# Side-chain swaps in an antibody against a Clostridium DUF4911 protein

Target, a DUF4911 domain-containing protein from Clostridium: MSEYRLDIPGNINLSDYSSIHDYMGIISQNDRFTITSRMKNSEEMKILCEMLENNSFTIVTQGDTQNGEYYITSQKER

Starting antibody Fv: VH: QVQLVQSGAEVKKPGASVKVSCKASGYTFTGYPMHWVRQAPGQGLEWVGWILVRIDKPFYAQKFRGRVTMTRDTSISTAYMELSRLRSDDTAVYYCARGEYKGGGSIPPYWGRGTLVTVSS VL: QAVLTQPPSVSGAPGQRVTISCTGSSSNIGAGNYVHWYQQLPGTAPKLLIYGNSNRPSGVPDRFSGSKSGTSASLAITGLQAEDEADYYCQSEDNSLKAYVFGGGTQLTVL

In silico complex, binder last:
Amino acid sequence: MSEYRLDIPGNINLSDYSSIHDYMGIISQNDRFTITSRMKNSEEMKILCEMLENNSFTIVTQGDTQNGEYYITSQKER
Amino acid sequence: QVQLVQSGAEVKKPGASVKVSCKASGYTFTGYPMHWVRQAPGQGLEWVGWILVRIDKPFYAQKFRGRVTMTRDTSISTAYMELSRLRSDDTAVYYCARGEYKGGGSIPPYWGRGTLVTVSS
Amino acid sequence: QAVLTQPPSVSGAPGQRVTISCTGSSSNIGAGNYVHWYQQLPGTAPKLLIYGNSNRPSGVPDRFSGSKSGTSASLAITGLQAEDEADYYCQSEDNSLKAYVFGGGTQLTVL
Repeated sequence: MSEYRLDIPGNINLSDYSSIHDYMGIISQNDRFTITSRMKNSEEMKILCEMLENNSFTIVTQGDTQNGEYYITSQKER
Repeated sequence: QVQLVQSGAEVKKPGASVKVSCKASGYTFTGYPMHWVRQAPGQGLEWVGWILVRIDKPFYAQKFRGRVTMTRDTSISTAYMELSRLRSDDTAVYYCARGEYKGGGSIPPYWGRGTLVTVSS
Repeated sequence: QAVLTQPPSVSGAPGQRVTISCTGSSSNIGAGNYVHWYQQLPGTAPKLLIYGNSNRPSGVPDRFSGSKSGTSASLAITGLQAEDEADYYCQSEDNSLKAYVFGGGTQLTVL
């Protein structure tokens, strides 16, 4: 099981979705993927969760960090 | 040797729909997003949207939301753009362009030849 | 009206230097988003010329260079040649529109 992390220092933009796309291409079954974003836009977090879930990831945990960032940790099921 | 082969020119009436195809070869189709960009006669380039091919996730410019659908078929390495409720100002050449994440963004170094869509009554 | 503003035309003689400006705002170039440049010869698809503000793809001569400062970007072409006569577009991402945006284009005439 490998862990992959993507830190998004500002608002999530279209280029960040391209980075997520690249990561999904290298993540294998049972690996974990954590995305951290500085901005807490609930609609964008919903979009990220839907992207992950629609592509064989399961959300393991998500929440706020002490730095005021939001994280989503998921696991590739297949 | 990246190639993007687009479907042929289309003539449509206002109110109709058009579906343009873009068949990719020379690379792993799912490894890169596909942009769609249009250019009306004598005008500049206008981004229509893109699809993140691996995860089947499109994003559309606000001007086209509700009228455009971007899809792909990974079994034949083909991306599609469908534009509905056509009007005369949709007349343009529509390009597909393969993006890649480089230099801080998704940039399309490879373009199809374009598909002319003419909307006339 | 294009989100990124470019002069409609520029001209120069062979061997000279020209620059093409690309003026954005705080929601795109000013937000730290990168600028890319495309060359479009008549009747052809655009070709990537500069990416990530200043990087040249393989096969693009070093007489093409890009830069970015504040809310603006610039494409410089030195040693101008007849084959450089084309339309040039800048591109960036706009965070407010949540879209990729192009400049309006600049027609370069060589003579």

The site is mostly helical and takes in two stretches of the target, Asn13 to Gly25 and Glu44 to Asn55. At the start, CDR-H2 lies across target Leu14, Tyr17, His21, Met24 and Met51, CDR-H3 meets Ser15 and Ser19, and CDR-L3 reaches Asn13 to Ser15 and Glu44.

Antibody residues are labelled heavy or light and numbered sequentially along each chain. All structures here are computer models, and the effects on binding are predicted from them, not measured.

1. Heavy Y101T, in CDR-H3, is predicted to bind far better than the starting design. The tyrosine rests against target Ser15 and hydrogen-bonds to Ser19, whereas threonine bonds to Ser18 and Asp22. These lie one helical turn apart, and a hydroxyl on a short side chain seems well placed to reach both. This mutant becomes the best design so far.

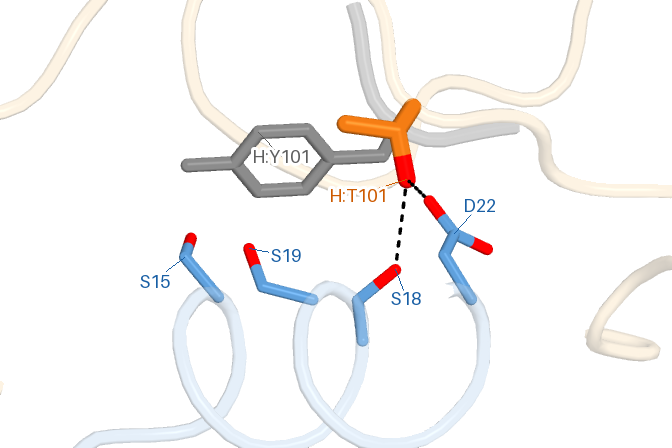
Heavy Y101T beside target Ser15, Ser18, Ser19 and Asp22, with the old side chain gray, the new one orange and target residues blue. These views use one predicted model apiece and draw its polar contacts as dashes; the text follows the consensus of the predictions, so the two can differ.

2. Heavy I55V, in CDR-H2, is expected to help. Isoleucine touches target His21, Met24, Met51 and Asn55. Valine keeps only Met51 and Asn55, while elsewhere light Asn95 comes against target Asn13. The contacts do not clearly explain the gain, though isoleucine's shape may be an awkward fit here. The swap is carried forward.

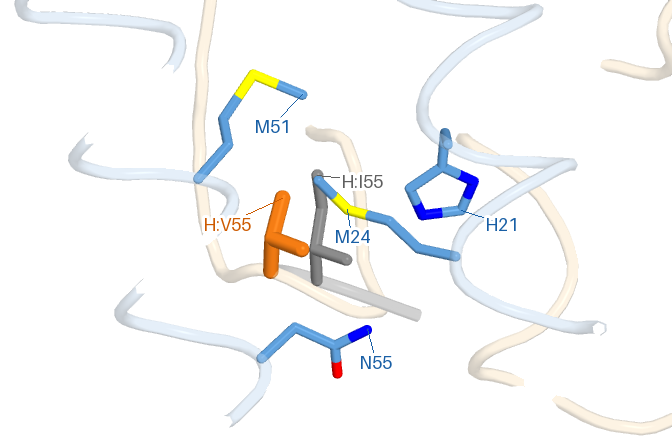
Heavy I55V with target His21, Met24, Met51 and Asn55.

3. Heavy P33Y, in CDR-H1, is predicted to be damaging. Proline only grazes target Ser18 and His21. Tyrosine presses against both and hydrogen-bonds to the Ser18 backbone and to Asp22. However, heavy Thr101 loses its bond to target Ser18, and heavy Arg54 loses contact with target Met24, so the ring may gain its contacts by crowding its neighbours. Proline stays.

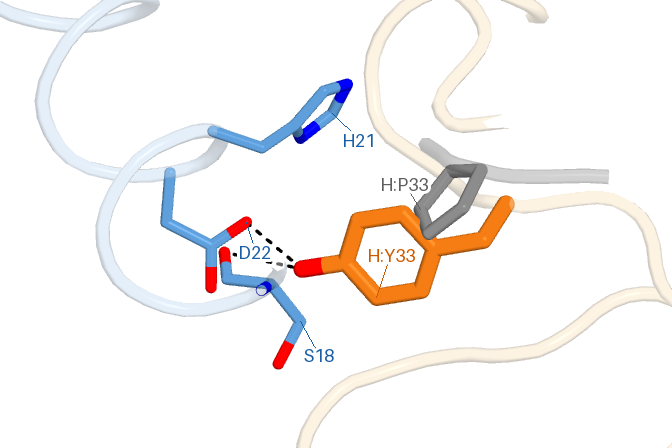
Heavy P33Y with target Ser18, His21 and Asp22.

4. With heavy S106Y in CDR-H3, the antibody is expected to be a weaker binder. Serine sits at the fringe of target Ser18, and the larger tyrosine finds no lasting partner. Heavy Val55 gains contact with target His21, but heavy Arg54 parts from target Met24 and light Asn95 from target Asn13. The bulk appears to unsettle the interface, and the swap is dropped.

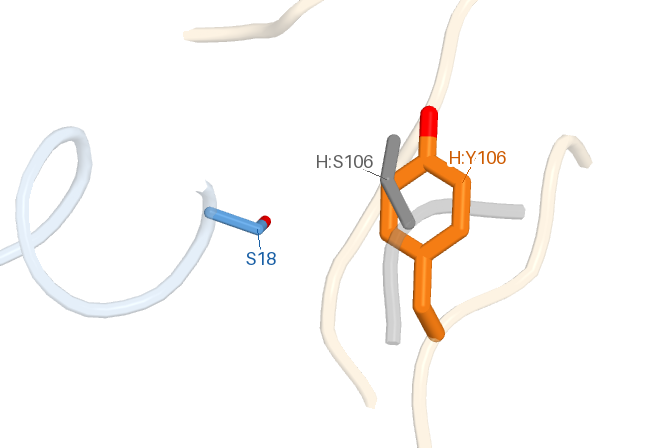
Heavy S106Y with target Ser18.

5. Heavy K57Q, in CDR-H2, is predicted to be tolerated, with binding about unchanged. Glutamine gives up lysine's salt bridge to target Glu50 but still lies against Ile47 and Met51. The charge pair probably adds little, as is common when water competes for both partners. The best design so far keeps lysine.

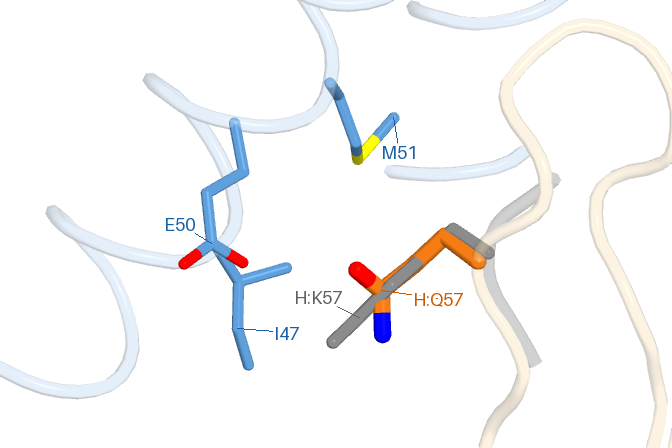
Heavy K57Q with target Ile47, Glu50 and Met51.

6. Heavy V55M is predicted to be advantageous. Methionine retains valine's contacts with target Met51 and Asn55 and extends to His21 and Met24, although light Asn95 leaves target Asn13. Isoleucine reaches the same residues as methionine, so reach alone cannot be the reason. A flexible, unbranched chain may settle more easily among the target's own methionines. This mutant is now the best design so far.

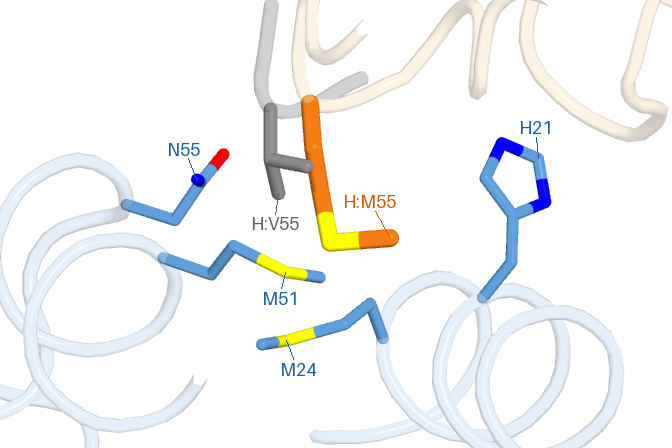
Heavy V55M with target His21, Met24, Met51 and Asn55.

7. Heavy L52N, in CDR-H2, is expected to hurt badly. Leucine lies against target His21. The mutant cannot be placed reliably on the target, so its contacts are unknown. One plausible cause is the cost of burying a polar amide where a nonpolar side chain of similar size fits. Leucine is retained.

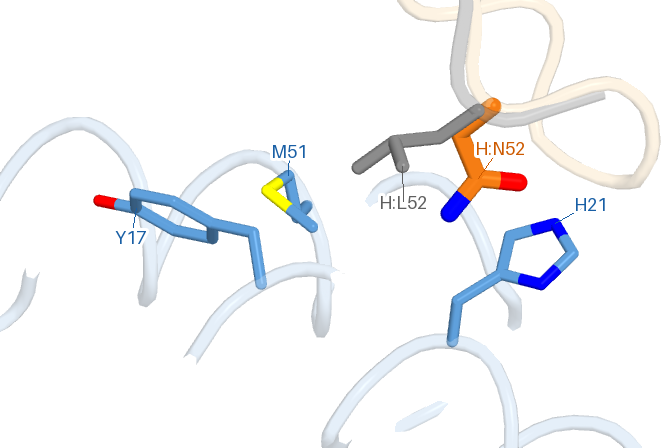
Heavy L52N, overlaid on the earlier design's pose, with target Tyr17, His21 and Met51.

8. Light Y100F, in CDR-L3, is predicted to bind about as well as the best design so far. Removing the hydroxyl removes a hydrogen bond to target Ser15, while the ring still covers Leu14. This suggests that the ring does most of the work. Tyrosine remains in place.

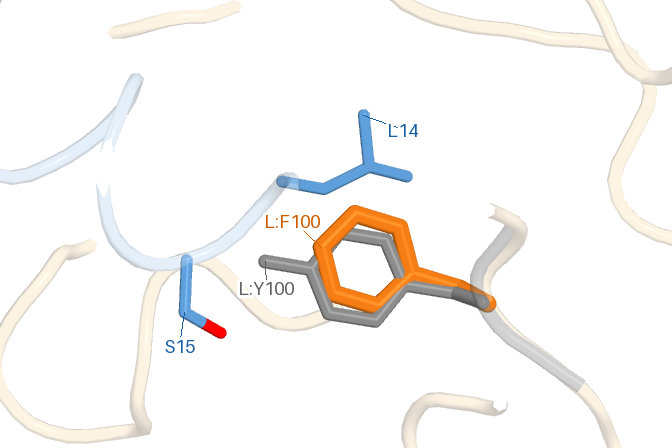
Light Y100F with target Leu14 and Ser15.

9. Heavy P33Y, now alongside heavy Met55, is predicted to bind far worse. Tyrosine again turns proline's glancing contacts into close ones with target Ser18 and His21, and bonds to the Ser18 backbone and Asp22. Heavy Leu52 also gains target Tyr17. Yet hydrogen bonds disappear between the heavy Val53 backbone and target His21, heavy Thr101 and target Ser18, and light Glu93 and the target Ser15 backbone. The disturbance seems to spread across several loops, and the swap is not kept.

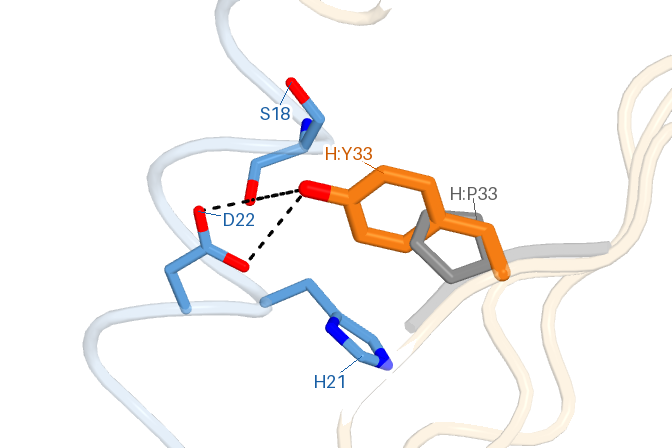
Heavy P33Y shown against target Ser18, His21 and Asp22.

10. The light E93F mutant, altered in CDR-L3, is expected to be a much weaker binder. Glutamate nestles against target Asn13 and Leu14 and hydrogen-bonds to the backbone of Leu14 and Ser15 and to the Ser15 side chain. A carboxylate suits such a spot, where a helix begins and backbone NH groups lack partners. Phenylalanine cannot make these bonds, and the antibody sits differently in the model, with the ring on target Ile26. Glutamate stays.

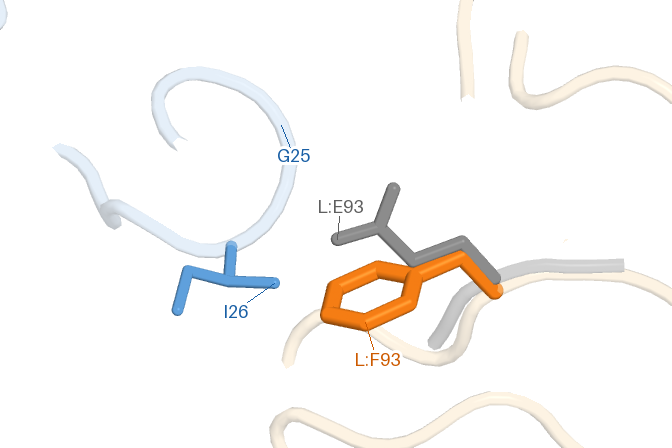
Light E93F, with the old binder overlaid on the new pose, near target Gly25 and Ile26.

11. Light E93L is predicted to be severely damaging. Leucine is closer to glutamate in size, but its side chain cannot hydrogen-bond to target Leu14 or Ser15 either, and no dependable arrangement of the complex emerges. Together, the two swaps point to a need for glutamate's polar end. This mutant is set aside.

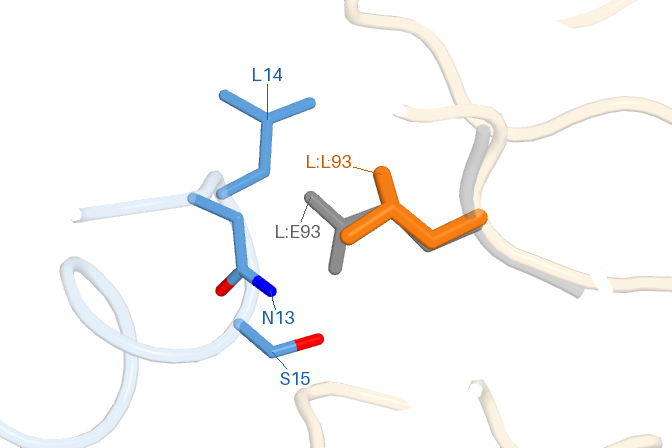
Light E93L, overlaid on the earlier design's pose, with target Asn13, Leu14 and Ser15.

12. Heavy P33H is expected to hurt. Histidine sits more firmly on target Ser18 and His21 than proline does and bonds to Asp22, while heavy Leu52 gains target Tyr17. Nothing is visibly lost, so the contacts do not account for the result. As with tyrosine, an aromatic ring may be too bulky, or the loop may depend on proline's rigidity. Proline is kept.

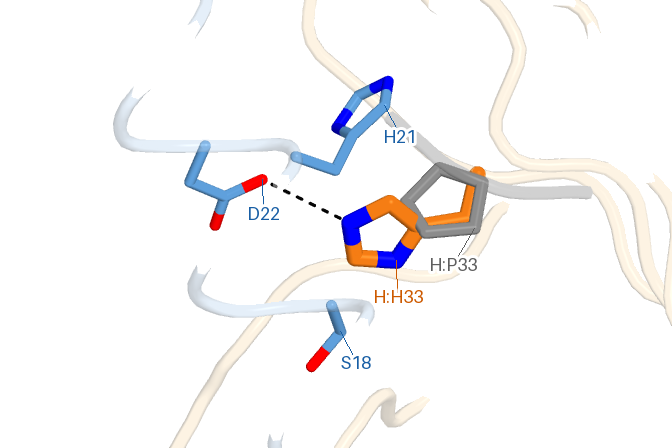
Heavy P33H with target Ser18, His21 and Asp22.

13. With heavy T30P in CDR-H1, the antibody is predicted to bind worse. Both residues only brush target His21, which leaves the difference unexplained. Proline restricts the backbone and removes its NH group, and that may not suit this point in the loop. The swap goes no further.

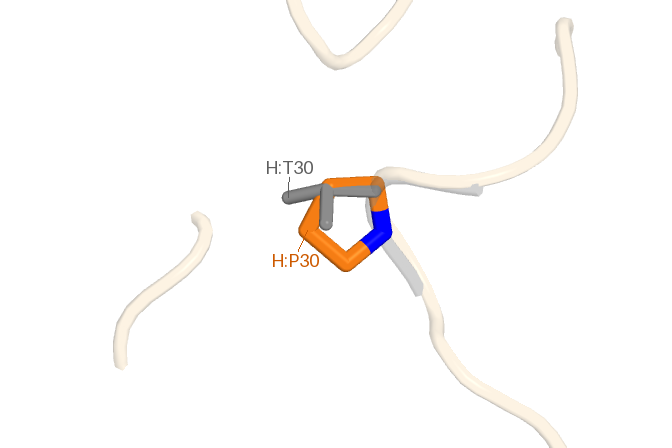
Heavy T30P, with no target residue near enough to draw.

14. Heavy R54S, in CDR-H2, is expected to give a far weaker binder. Arginine stretches along target His21, Met24 and Gly25, and its backbone bonds to His21. The serine mutant's position on the target is too uncertain to interpret. Since arginine makes no salt bridge here, the loss of its long contact surface is a likely cause. Arginine is retained.

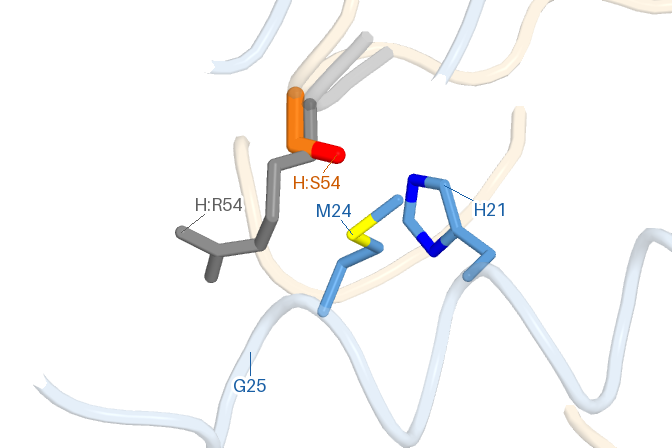
Heavy R54S, overlaid on the earlier design's pose, with target His21, Met24 and Gly25.

15. Heavy G105F, in CDR-H3, is predicted to be damaging. Glycine skims target Ser15 and Ser18, whereas phenylalanine makes no consistent contact. Heavy Leu52 picks up target Tyr17, but heavy Thr101 loses its bond to target Ser18. The loop may need glycine's small size or backbone freedom, and glycine stays.

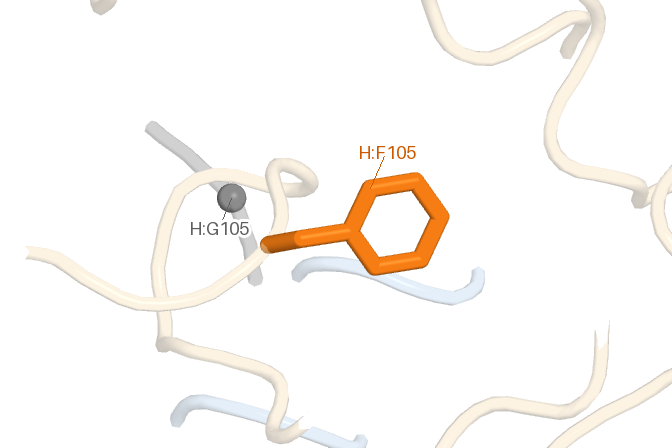
Heavy G105F, with the old binder overlaid on the new pose and no target residue near enough to draw.

16. Heavy M55N is predicted to bind worse. Methionine spans target His21, Met24, Met51 and Asn55, while asparagine holds only Met51, touching it and bonding to its backbone. Heavy Leu52 gains target Met51 and heavy Arg54 gains target Asn55. These additions apparently fail to make up for a polar group on a largely nonpolar patch. Methionine is kept.

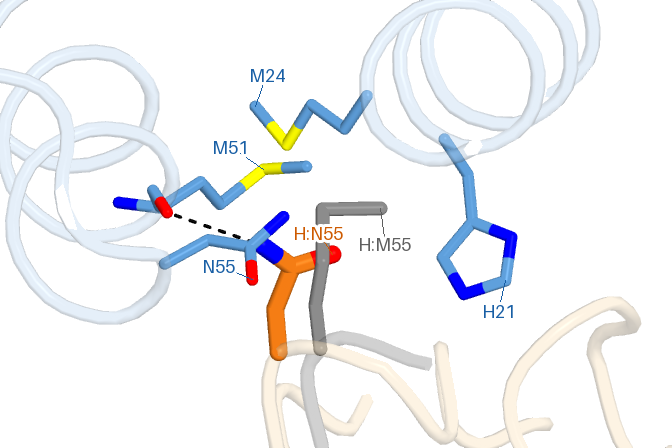
Heavy M55N with target His21, Met24, Met51 and Asn55.

The best design overall is mutant 6. It differs from the start by heavy Y101T and I55M and is predicted to bind far better, with a confidently modelled interface.

Final sequence: VH: QVQLVQSGAEVKKPGASVKVSCKASGYTFTGYPMHWVRQAPGQGLEWVGWILVRMDKPFYAQKFRGRVTMTRDTSISTAYMELSRLRSDDTAVYYCARGETKGGGSIPPYWGRGTLVTVSS VL: QAVLTQPPSVSGAPGQRVTISCTGSSSNIGAGNYVHWYQQLPGTAPKLLIYGNSNRPSGVPDRFSGSKSGTSASLAITGLQAEDEADYYCQSEDNSLKAYVFGGGTQLTVL

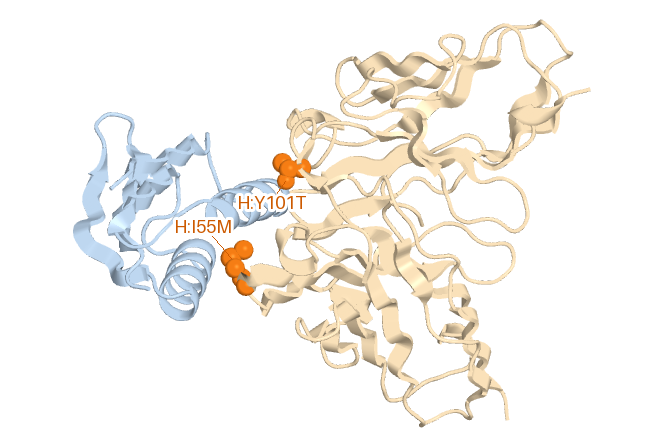
The whole final complex, with the target pale blue, the antibody pale orange and side chains that differ from the start as orange spheres.

For this target, the predictions favor three main points of contact. At the start of the helix, target Leu14 and Ser15 call for a hydrogen-bonding glutamate at light 93, with heavy Trp47, Trp50 and Phe59 and an aromatic ring at light 100 around Leu14. Further along, target Ser18 and Asp22 suit a short, hydroxyl-bearing threonine at heavy 101. The patch around target His21, Met24 and Met51 favors close packing by CDR-H2: nonpolar leucine at heavy 52, long arginine at heavy 54 and flexible methionine at heavy 55.

The charge of heavy Lys57 and the hydroxyl of light Tyr100 each appear dispensable. The predictions argue against small polar residues at heavy 52, 54 and 55, hydrophobic ones at light 93, and proline at heavy 30. They also disfavor aromatic rings at heavy 33, 105 and 106, even where a ring adds contacts of its own.